The binder covers a largely helical surface of the transcriptional regulator DevR (DosR), where arginine and lysine side chains lie among small polar residues, with loops and a few acidic groups alongside. It is a nanobody, numbered sequentially along its chain, as is the target. The structures and binding effects described here, however plausible, are computed rather than measured.

Target sequence: MVAAGDALLSPGVTRRLIAEFSEHAKQPPSATFSELTDREREVLTLVAEGLTNAEIGERLYMSPATARTHVSRILTKLNARDRTQLVVLAYESGLVRPGWQ

Starting binder: EVQLVESGGGLVQPGGSLRLSCAASGRTISDANMAWYRQAPGKGRELVAGIFSDGDTYYADSVKGRFTISRDNAKNTLYLQMNSLRPEDTAVYYCVAFYAPDDDDEPFRSSREIYWGQGTLVTVSS

A model of the two together, with the target as the first chain:
């Protein structure tokens, strides 16, 4: 369901508005997800960037199975149904800042 | 298919103890991440404690040192021992089971793998 996202907004104007909000964020990302370990925050960040478990494993020097375990724990701790919800949570919290480019 | 039934709630005085149980049926809990969430009147749900499939545990700061989560895989039952109870612990407590999706790399594949019990009320009042 993406009817509201039919790209009526100019990408350039949207990026400027988001960048302005992100630049003035008051809370550091680590304080937003107190339930997560530092490792779990790293994994969540990469999930929000669109990486697969295999790609996360390559980036963080762990097996894909280990990356999957971390995602499973993050889903549990954040009461999230799937990776899509994790992406939404990461952007809403300011852990990851929007980037249209 | 999966059912979670909580028990053990009730009225207790501040400083008291309660032990919550959550009997699971339909699937073994040994494969799940299990959690207790609670919801106080007028507030959203909050994570209280978790026990992951590998046995590792998590506790919210507000309950650390007072609550103990555990499970008995042979009985397919999750527990929450609550000691030194405070009025702010008053809430409906929910047992929740999180099973991993079959393929969590799929962008749009979502298996609805979260099962909630109906909750048990804990009231801490003098």
């Amino acid at each position: 369901m993406v009817a509201a996202g039919d790209a009526l907004l100019s990408p350039g104007v949207t990026r400027r508005l988001i960048a302005e909000f992100s630049e003035h964020a008051k809370q550091p990302p680590s304080a937003t997800f107190s339930e997560l370990t530092d490792r779990e925050r790293e994994v969540l960040t990469l999930v929000a960037e669109g990486l697969t478990n295999a790609e996360i494993g390559e980036r963080l020097y762990m097996s894909p199975a280990t990356a999957r375990t971390h995602v499973s724990r993050i889903l549990t701790k954040l009461n999230a149904r799937d990776r899509t919800q994790l992406v939404v949570l990461a952007y809403e919290s300011g852990l990851v800042r929007p980037g249209w480019q | 298919e999966v059912q979670l039934v909580e028990s053990g709630g009730g009225l207790v005085q501040p400083g008291g103890s309660l032990r919550l149980s959550c009997a699971a049926s339909g699937r073994t809990i040994s494969d799940a991440n299990m959690a207790w969430y609670r919801q106080a009147p007028g507030k959203g749900r909050e994570l209280v404690a978790g026990i992951f499939s590998d046995g590792d545990t998590y506790y919210a700061d507000s309950v650390k040192g007072r609550f103990t989560i555990s499970r008995d895989n042979a009985k397919n039952t999750l527990y929450l021992q609550m000691n030194s109870l405070r009025p702010e612990d008053t809430a409906v407590y929910y047992c929740v089971a999180f099973y991993a999706p079959d393929d969590d790399d799929e962008p749009f594949r979502s298996s609805r793998e979260i099962y909630w019990g109906q909750g048990t009320l804990v009231t801490v009042s003098s």

In the starting model, the binder's CDR1 and CDR2 loops meet the target helix bearing Ser72, Arg73, Thr76 and Lys77, helped by framework residues Tyr37 and Leu47. CDR3 reaches target Asn53, Arg68, Arg81 and Arg83. Each trial modifies the baseline, meaning the best design so far, and is compared with it.

## Trial 1: position 52

Leucine in place of Phe52 is predicted to make the binder far less sticky toward the target. This CDR2 phenylalanine rests against target Arg73, Thr76 and Lys77, whereas the leucine variant cannot be placed reliably. A flat ring probably covers the long arginine and lysine stems better than a branched chain does. Phe52 stays.

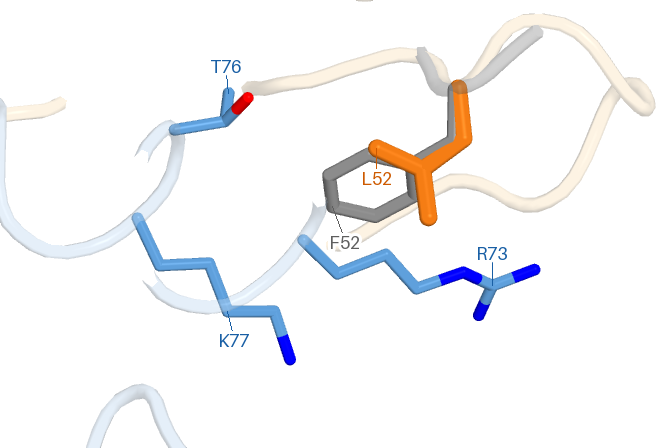
Leucine (orange) in place of Phe52 (gray), overlaid on the earlier pose, with target Arg73, Thr76 and Lys77 in blue. Only one of the repeated predictions is pictured each time, with dashes for its possible hydrogen bonds; a bond that most other predictions lack is treated as absent in the text.

## Trial 2: positions 56 and 110

Leucine in place of Asp56 and arginine in place of Ser110 shift predicted binding sharply for the worse. Asp56 in CDR2 forms a salt bridge with target Arg73, while Ser110 in CDR3 only grazes target Arg81 and Asp82. No dependable complex emerges. Removing an acid and adding a base could both hurt on this basic surface, and neither substitution is kept.

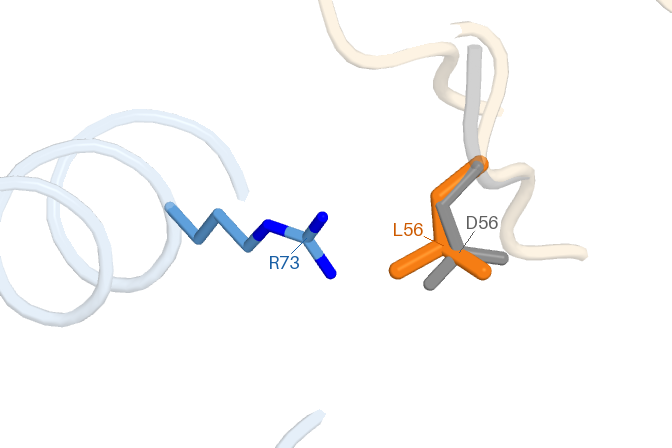
Leucine in place of Asp56, overlaid on the earlier pose beside target Arg73.

## Trial 3: position 33

Relative to the baseline, threonine in place of Asn33 is predicted to strongly disfavor complex formation. The CDR1 asparagine hydrogen-bonds to target Ser72 and Thr76, including the Ser72 backbone. The variant has no settled placement, perhaps because the shorter threonine cannot reach the same partners. Asn33 remains.

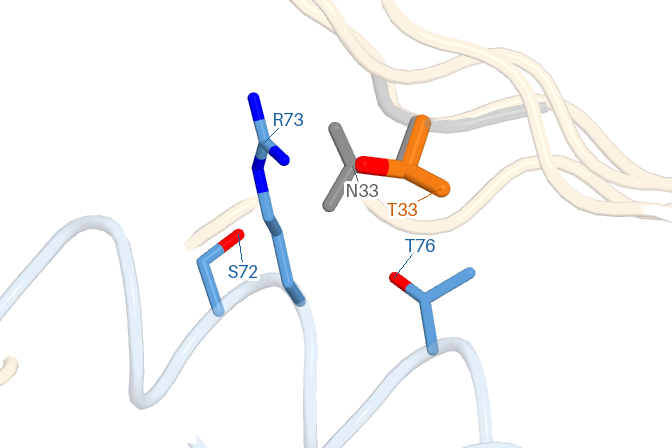
Threonine in place of Asn33, overlaid on the earlier pose near target Ser72, Arg73 and Thr76.

## Trial 4: positions 54 and 104

In the model, glutamine in place of Asp54 and tryptophan in place of Asp104 render the binder much less sticky. Asp54 in CDR2 pairs with target Arg73; Asp104 in CDR3 pairs with target Arg68 and bonds through its backbone to Arg83. The new contacts are uncertain, but neither neutral replacement can form a salt bridge, a plausible cost at either site. Both aspartates stay.

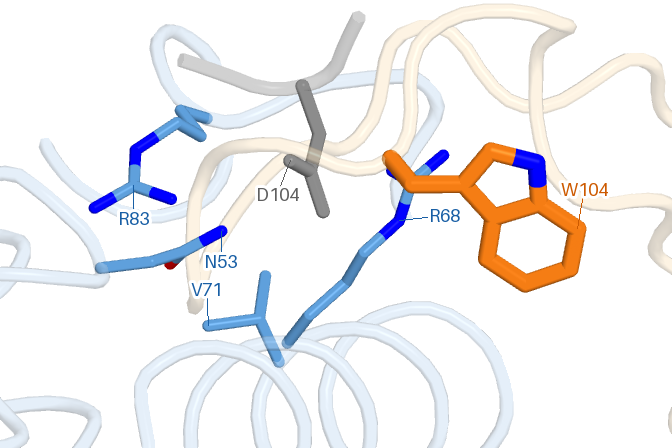
Tryptophan in place of Asp104, overlaid on the earlier pose near target Asn53, Arg68, Val71 and Arg83.

## Trial 5: position 58

Arginine in place of Tyr58, introduced into the baseline, shifts computed binding very unfavorably. The CDR2 tyrosine lies against target Glu35 and Lys77. The variant yields no trustworthy structure, although repulsion from Lys77 is a reasonable explanation. The baseline is unchanged.

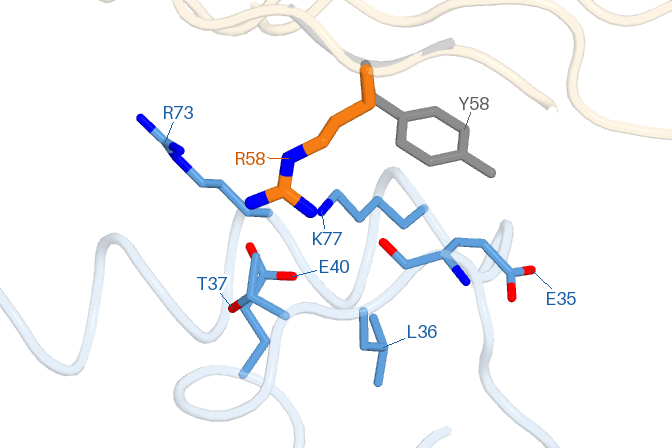
Arginine in place of Tyr58, overlaid on the earlier pose among target residues including Glu35, Glu40, Arg73 and Lys77.

## Trial 6: positions 52 and 58

Asparagine in place of Phe52 and isoleucine in place of Tyr58 seem, by prediction, to greatly disfavor complex formation. Both original rings touch target Lys77, and the phenylalanine also covers Arg73 and Thr76. The variant finds no clear seat, possibly because the smaller side chains cover too little of the helix. Their effects cannot be separated, and both are dropped.

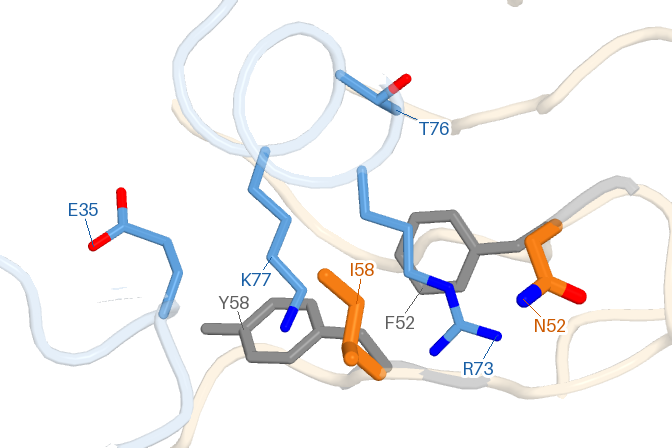
Asparagine in place of Phe52 and isoleucine in place of Tyr58, overlaid on the earlier pose near target Glu35, Arg73, Thr76 and Lys77.

## Trial 7: position 58

Leucine in place of Tyr58 leaves the modelled binder far less sticky. Its contacts cannot be assigned with confidence. Leucine may give up the ring's contact with target Glu35 and Lys77 while offering these charged residues no polar group in return. Tyr58 stays in the baseline.

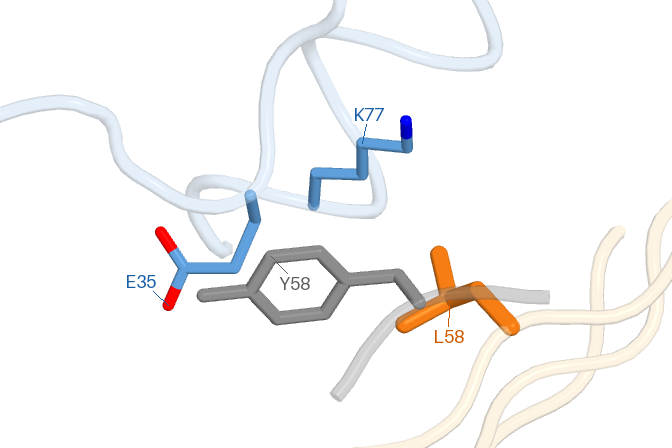
Leucine in place of Tyr58, with target Glu35 and Lys77.

## Trial 8: positions 52 and 110

Tyrosine in place of Phe52 and tryptophan in place of Ser110 produce a large unfavorable shift in predicted binding. The bound arrangement is unresolved. An added hydroxyl might fit poorly against target Arg73, Thr76 and Lys77, or the bulky indole might crowd Arg81 and Asp82, which serine merely brushes. Neither is retained.

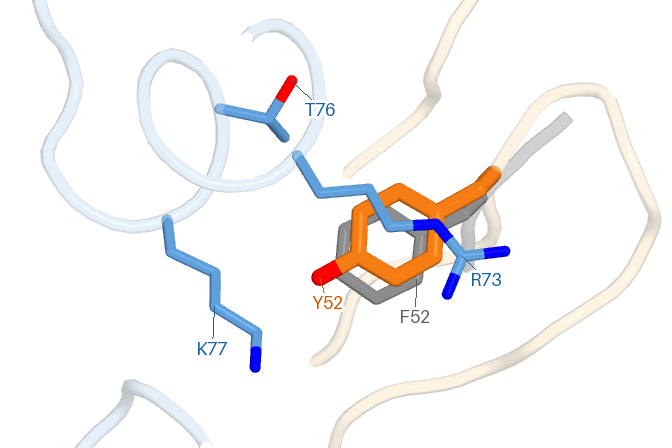
Tyrosine in place of Phe52, with target Arg73, Thr76 and Lys77.

## Trial 9: positions 58 and 98

Against the baseline, asparagine in place of Tyr58 and leucine in place of Phe98 are expected to strongly disfavor association. The pair removes one ring from target Glu35 and Lys77 and another, in CDR3, from target Thr76 and Asn79. Lost packing at either site could be responsible, but there is no reliable complex to inspect. The baseline stands.

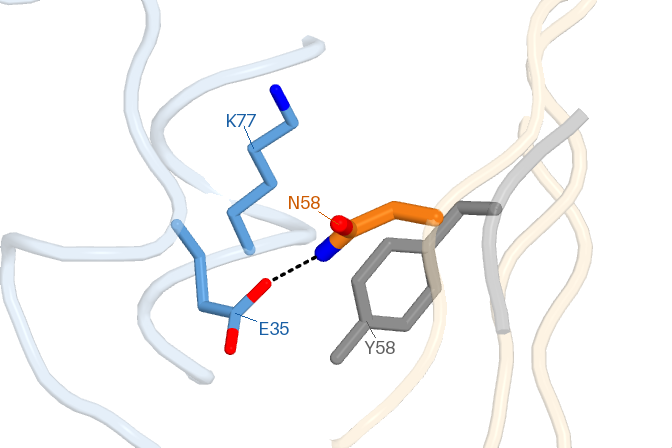
Asparagine in place of Tyr58, with target Glu35 and Lys77.

## Trial 10: position 52

Isoleucine in place of Phe52 is computed to make the binder much less sticky. Nothing well defined replaces the ring's contacts with target Arg73, Thr76 and Lys77. Together with the leucine result, this suggests that hydrophobicity alone is insufficient here. Phe52 is kept.

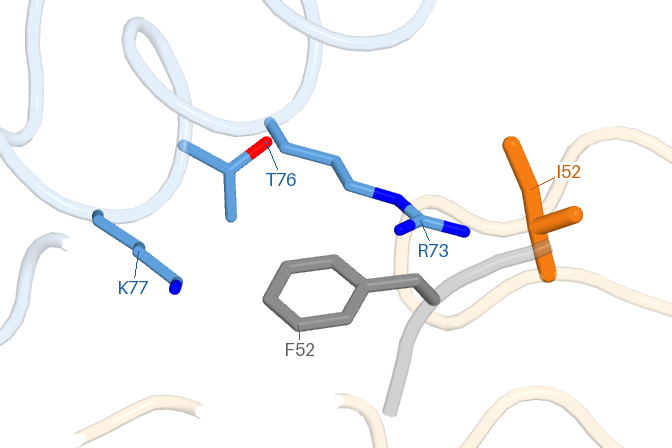
Isoleucine in place of Phe52, with target Arg73, Thr76 and Lys77.

## Trial 11: positions 110 and 112

Aspartate in place of Ser110 and glutamine in place of Arg112 shift predicted binding favorably. Whereas serine skimmed target Arg81 and Asp82, aspartate lies against Arg83. Glutamine keeps the arginine's contact with target Arg81, adds Leu75, hydrogen-bonds to the Ala80 backbone and pairs backbone to backbone with Arg81.

Elsewhere, binder Asp105 loses its salt bridge to target Arg83 and some of its contact with Asn53. A less positive CDR3 plausibly suits this arginine-rich patch, though the trial cannot apportion the gain. Both substitutions enter the baseline.

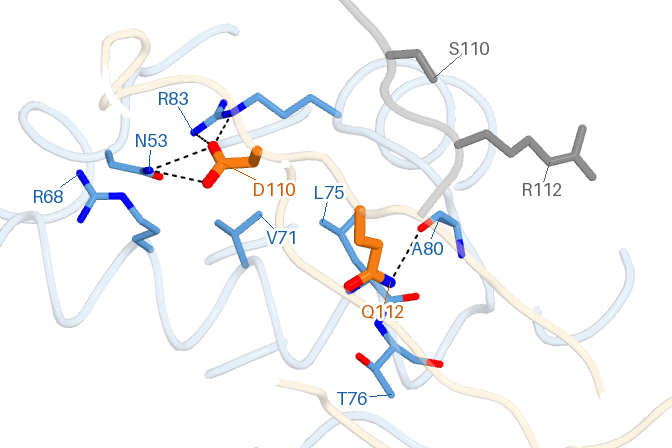
Aspartate in place of Ser110 and glutamine in place of Arg112, with the old binder overlaid on the new pose, near target residues including Leu75, Ala80 and Arg83.

## Trial 12: position 52

Relative to the new baseline, glutamate in place of Phe52 is predicted to strongly disfavor complex formation. An acid might seem suited to target Arg73 and Lys77, yet the variant has no convincing bound position. Charge apparently cannot replace the ring's fit over these residues and Thr76. The substitution is discarded.

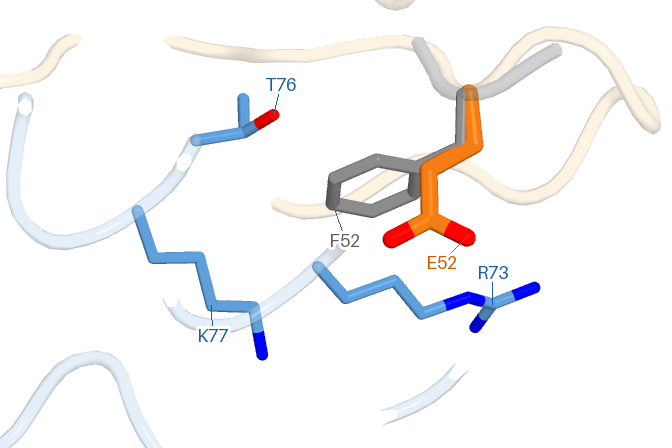
Glutamate in place of Phe52, overlaid on the earlier pose near target Arg73, Thr76 and Lys77.

## Trial 13: position 107

In the model, aspartate in place of Pro107 renders the binder stickier. This CDR3 proline, whose backbone bonded to target Thr84 at the start, has no persistent contact in the current baseline. Aspartate settles against target Thr52. That contact, a freer backbone or added negative charge near the target's arginines could explain the gain. Asp107 is carried forward.

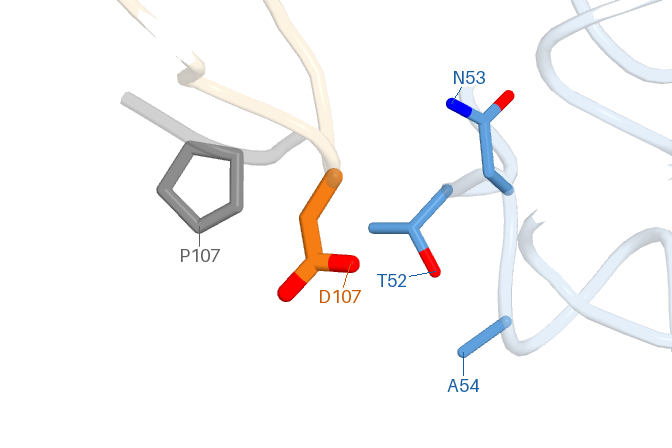
Aspartate in place of Pro107, with the old binder overlaid on the new pose, near target Thr52, Asn53 and Ala54.

## Trial 14: position 58

Asparagine in place of Tyr58, now introduced alone, shifts computed binding unfavorably. It still touches target Lys77 but no longer reaches Glu35. Binder Asp104 gains contact with target Arg68, while binder Gln112 loses its packing against target Arg81. The small neutral amide seems to surrender surface without enough compensation, and it is not kept.

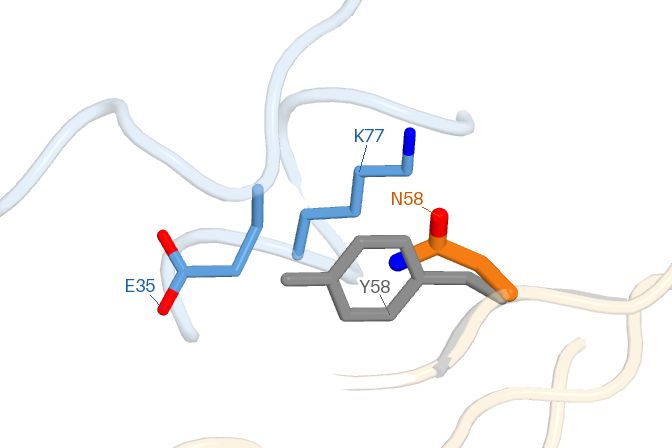
Asparagine in place of Tyr58, with the old binder overlaid on the new pose, near target Glu35 and Lys77.

## Trial 15: position 56

Glutamine in place of Asp56 is expected to greatly disfavor complex formation. The salt bridge and packing with target Arg73 give way to a hydrogen bond. Binder Asn33 also loses a hydrogen bond to target Ser72, and binder Tyr37 loses those to the target backbone at Thr76 and Asn79. The charge pair may therefore help seat the neighboring interface. Asp56 remains.

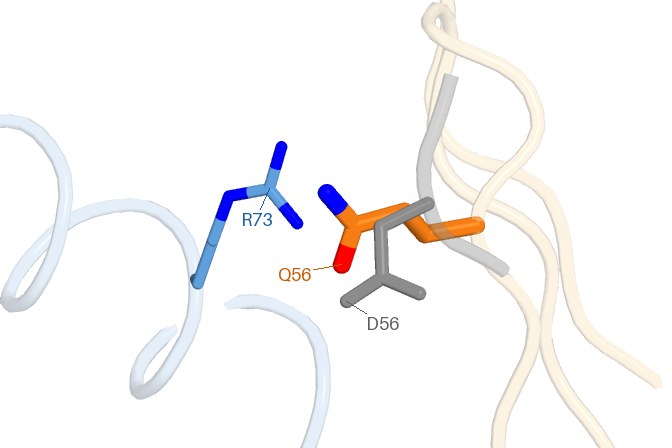
Glutamine in place of Asp56, with target Arg73.

## Trial 16: position 58

Aspartate in place of Tyr58 is predicted to make the binder stickier. It gives up the tyrosine's contact with target Glu35 but stays against Lys77 and forms a salt bridge with it, despite the like charge of nearby target Glu40. Since the similarly sized asparagine fares worse than tyrosine, charge is the likely source of the benefit. Asp58 joins the baseline.

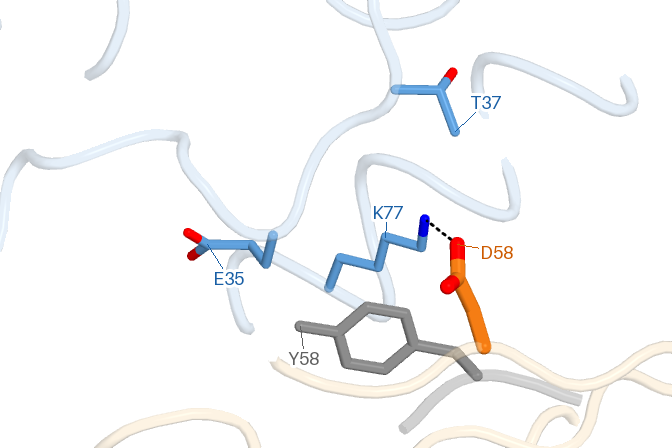
Aspartate in place of Tyr58, with target Glu35, Thr37 and Lys77.

## Trial 17: position 112

Arginine in place of Gln112, restoring the starting residue, shifts predicted binding unfavorably. Arginine preserves the contacts with target Leu75, Ala80 and Arg81 and adds hydrogen bonds to Thr76 and the Leu75 backbone, while binder Asp107 loses packing against target Asn53. The contacts alone do not explain the decline; positive charge beside target Arg81 may. Gln112 stays.

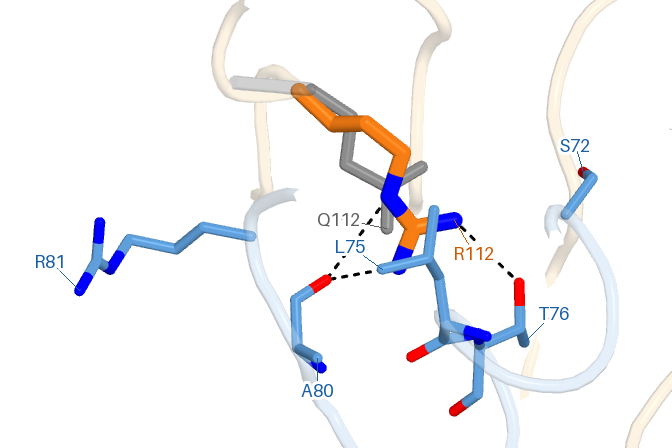
Arginine in place of Gln112, with target Ser72, Leu75, Thr76, Ala80 and Arg81.

## Trial 18: positions 58 and 112

Relative to the baseline, phenylalanine in place of Asp58 and tyrosine in place of Gln112 disfavor the modelled complex. Phenylalanine touches target Thr76 and Lys77 but forfeits the salt bridge. Tyrosine keeps contact with target Leu75 and Arg81 and trades the Ala80 hydrogen bond for one to Ser72. Binder Glu106 and Phe108 lose backbone hydrogen bonds to target Arg68 and Arg83, respectively. Either substitution could be at fault, and neither is kept.

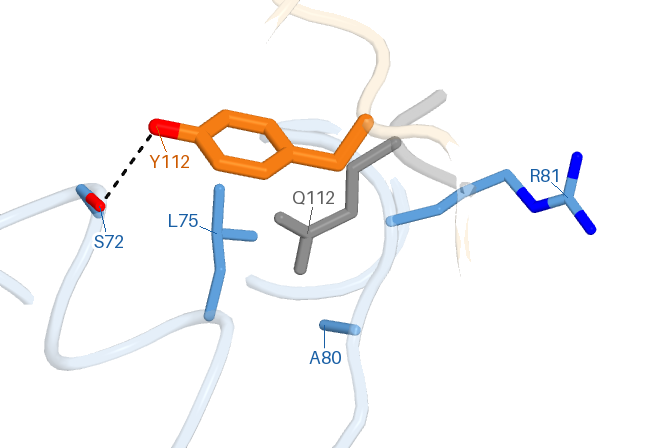
Tyrosine in place of Gln112, with target Ser72, Leu75, Ala80 and Arg81.

## The final design and the target's preferences

The best design carries Asp58, Asp107, Asp110 and Gln112 and is predicted to bind far better than the start, with a confidently modelled interface.

Final binder: EVQLVESGGGLVQPGGSLRLSCAASGRTISDANMAWYRQAPGKGRELVAGIFSDGDTDYADSVKGRFTISRDNAKNTLYLQMNSLRPEDTAVYYCVAFYAPDDDDEDFRDSQEIYWGQGTLVTVSS

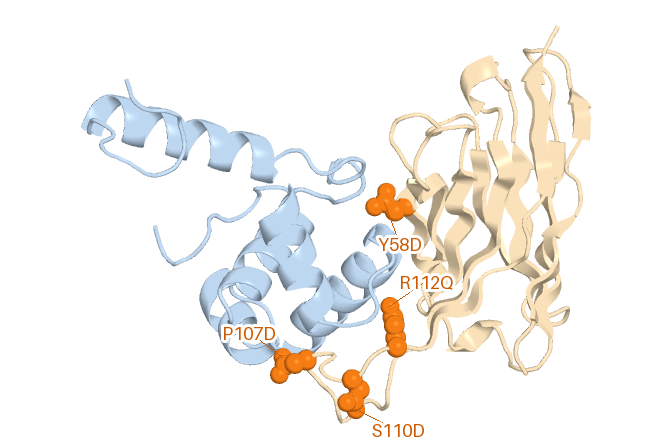
The final complex, with the target pale blue, the binder pale orange and side chains that differ from the start as orange spheres.

Along the target helix, the predictions favor an aromatic ring flanked by acids. Binder Phe52 covers target Arg73, Thr76 and Lys77, while binder Asp54 and Asp56 pair with that arginine and Asp58 with the lysine. Binder Asn33 and Tyr37 supply hydrogen bonds, and Leu47 and Phe98 add packing. Of these, only positions 33, 52, 56 and 58 are tested singly.

In CDR3, the predictions favor aspartate at 107, which in the final model meets target Thr52 and Asn53 and forms a salt bridge with Arg83, and neutral glutamine at 112, which bonds to the target backbone at Ala80 and Arg81. Binder Phe108 lies across target Arg68, Val71, Ser72 and Leu75. The separate value of binder Asp110 is unknown.

The predictions argue against aliphatic or acidic replacements for binder Phe52, threonine at 33, loss of the charge at 56, leucine or asparagine at 58, and arginine at 58 or 112. They favor negative charge where it can meet a basic partner, provided the ring at 52 stays in place.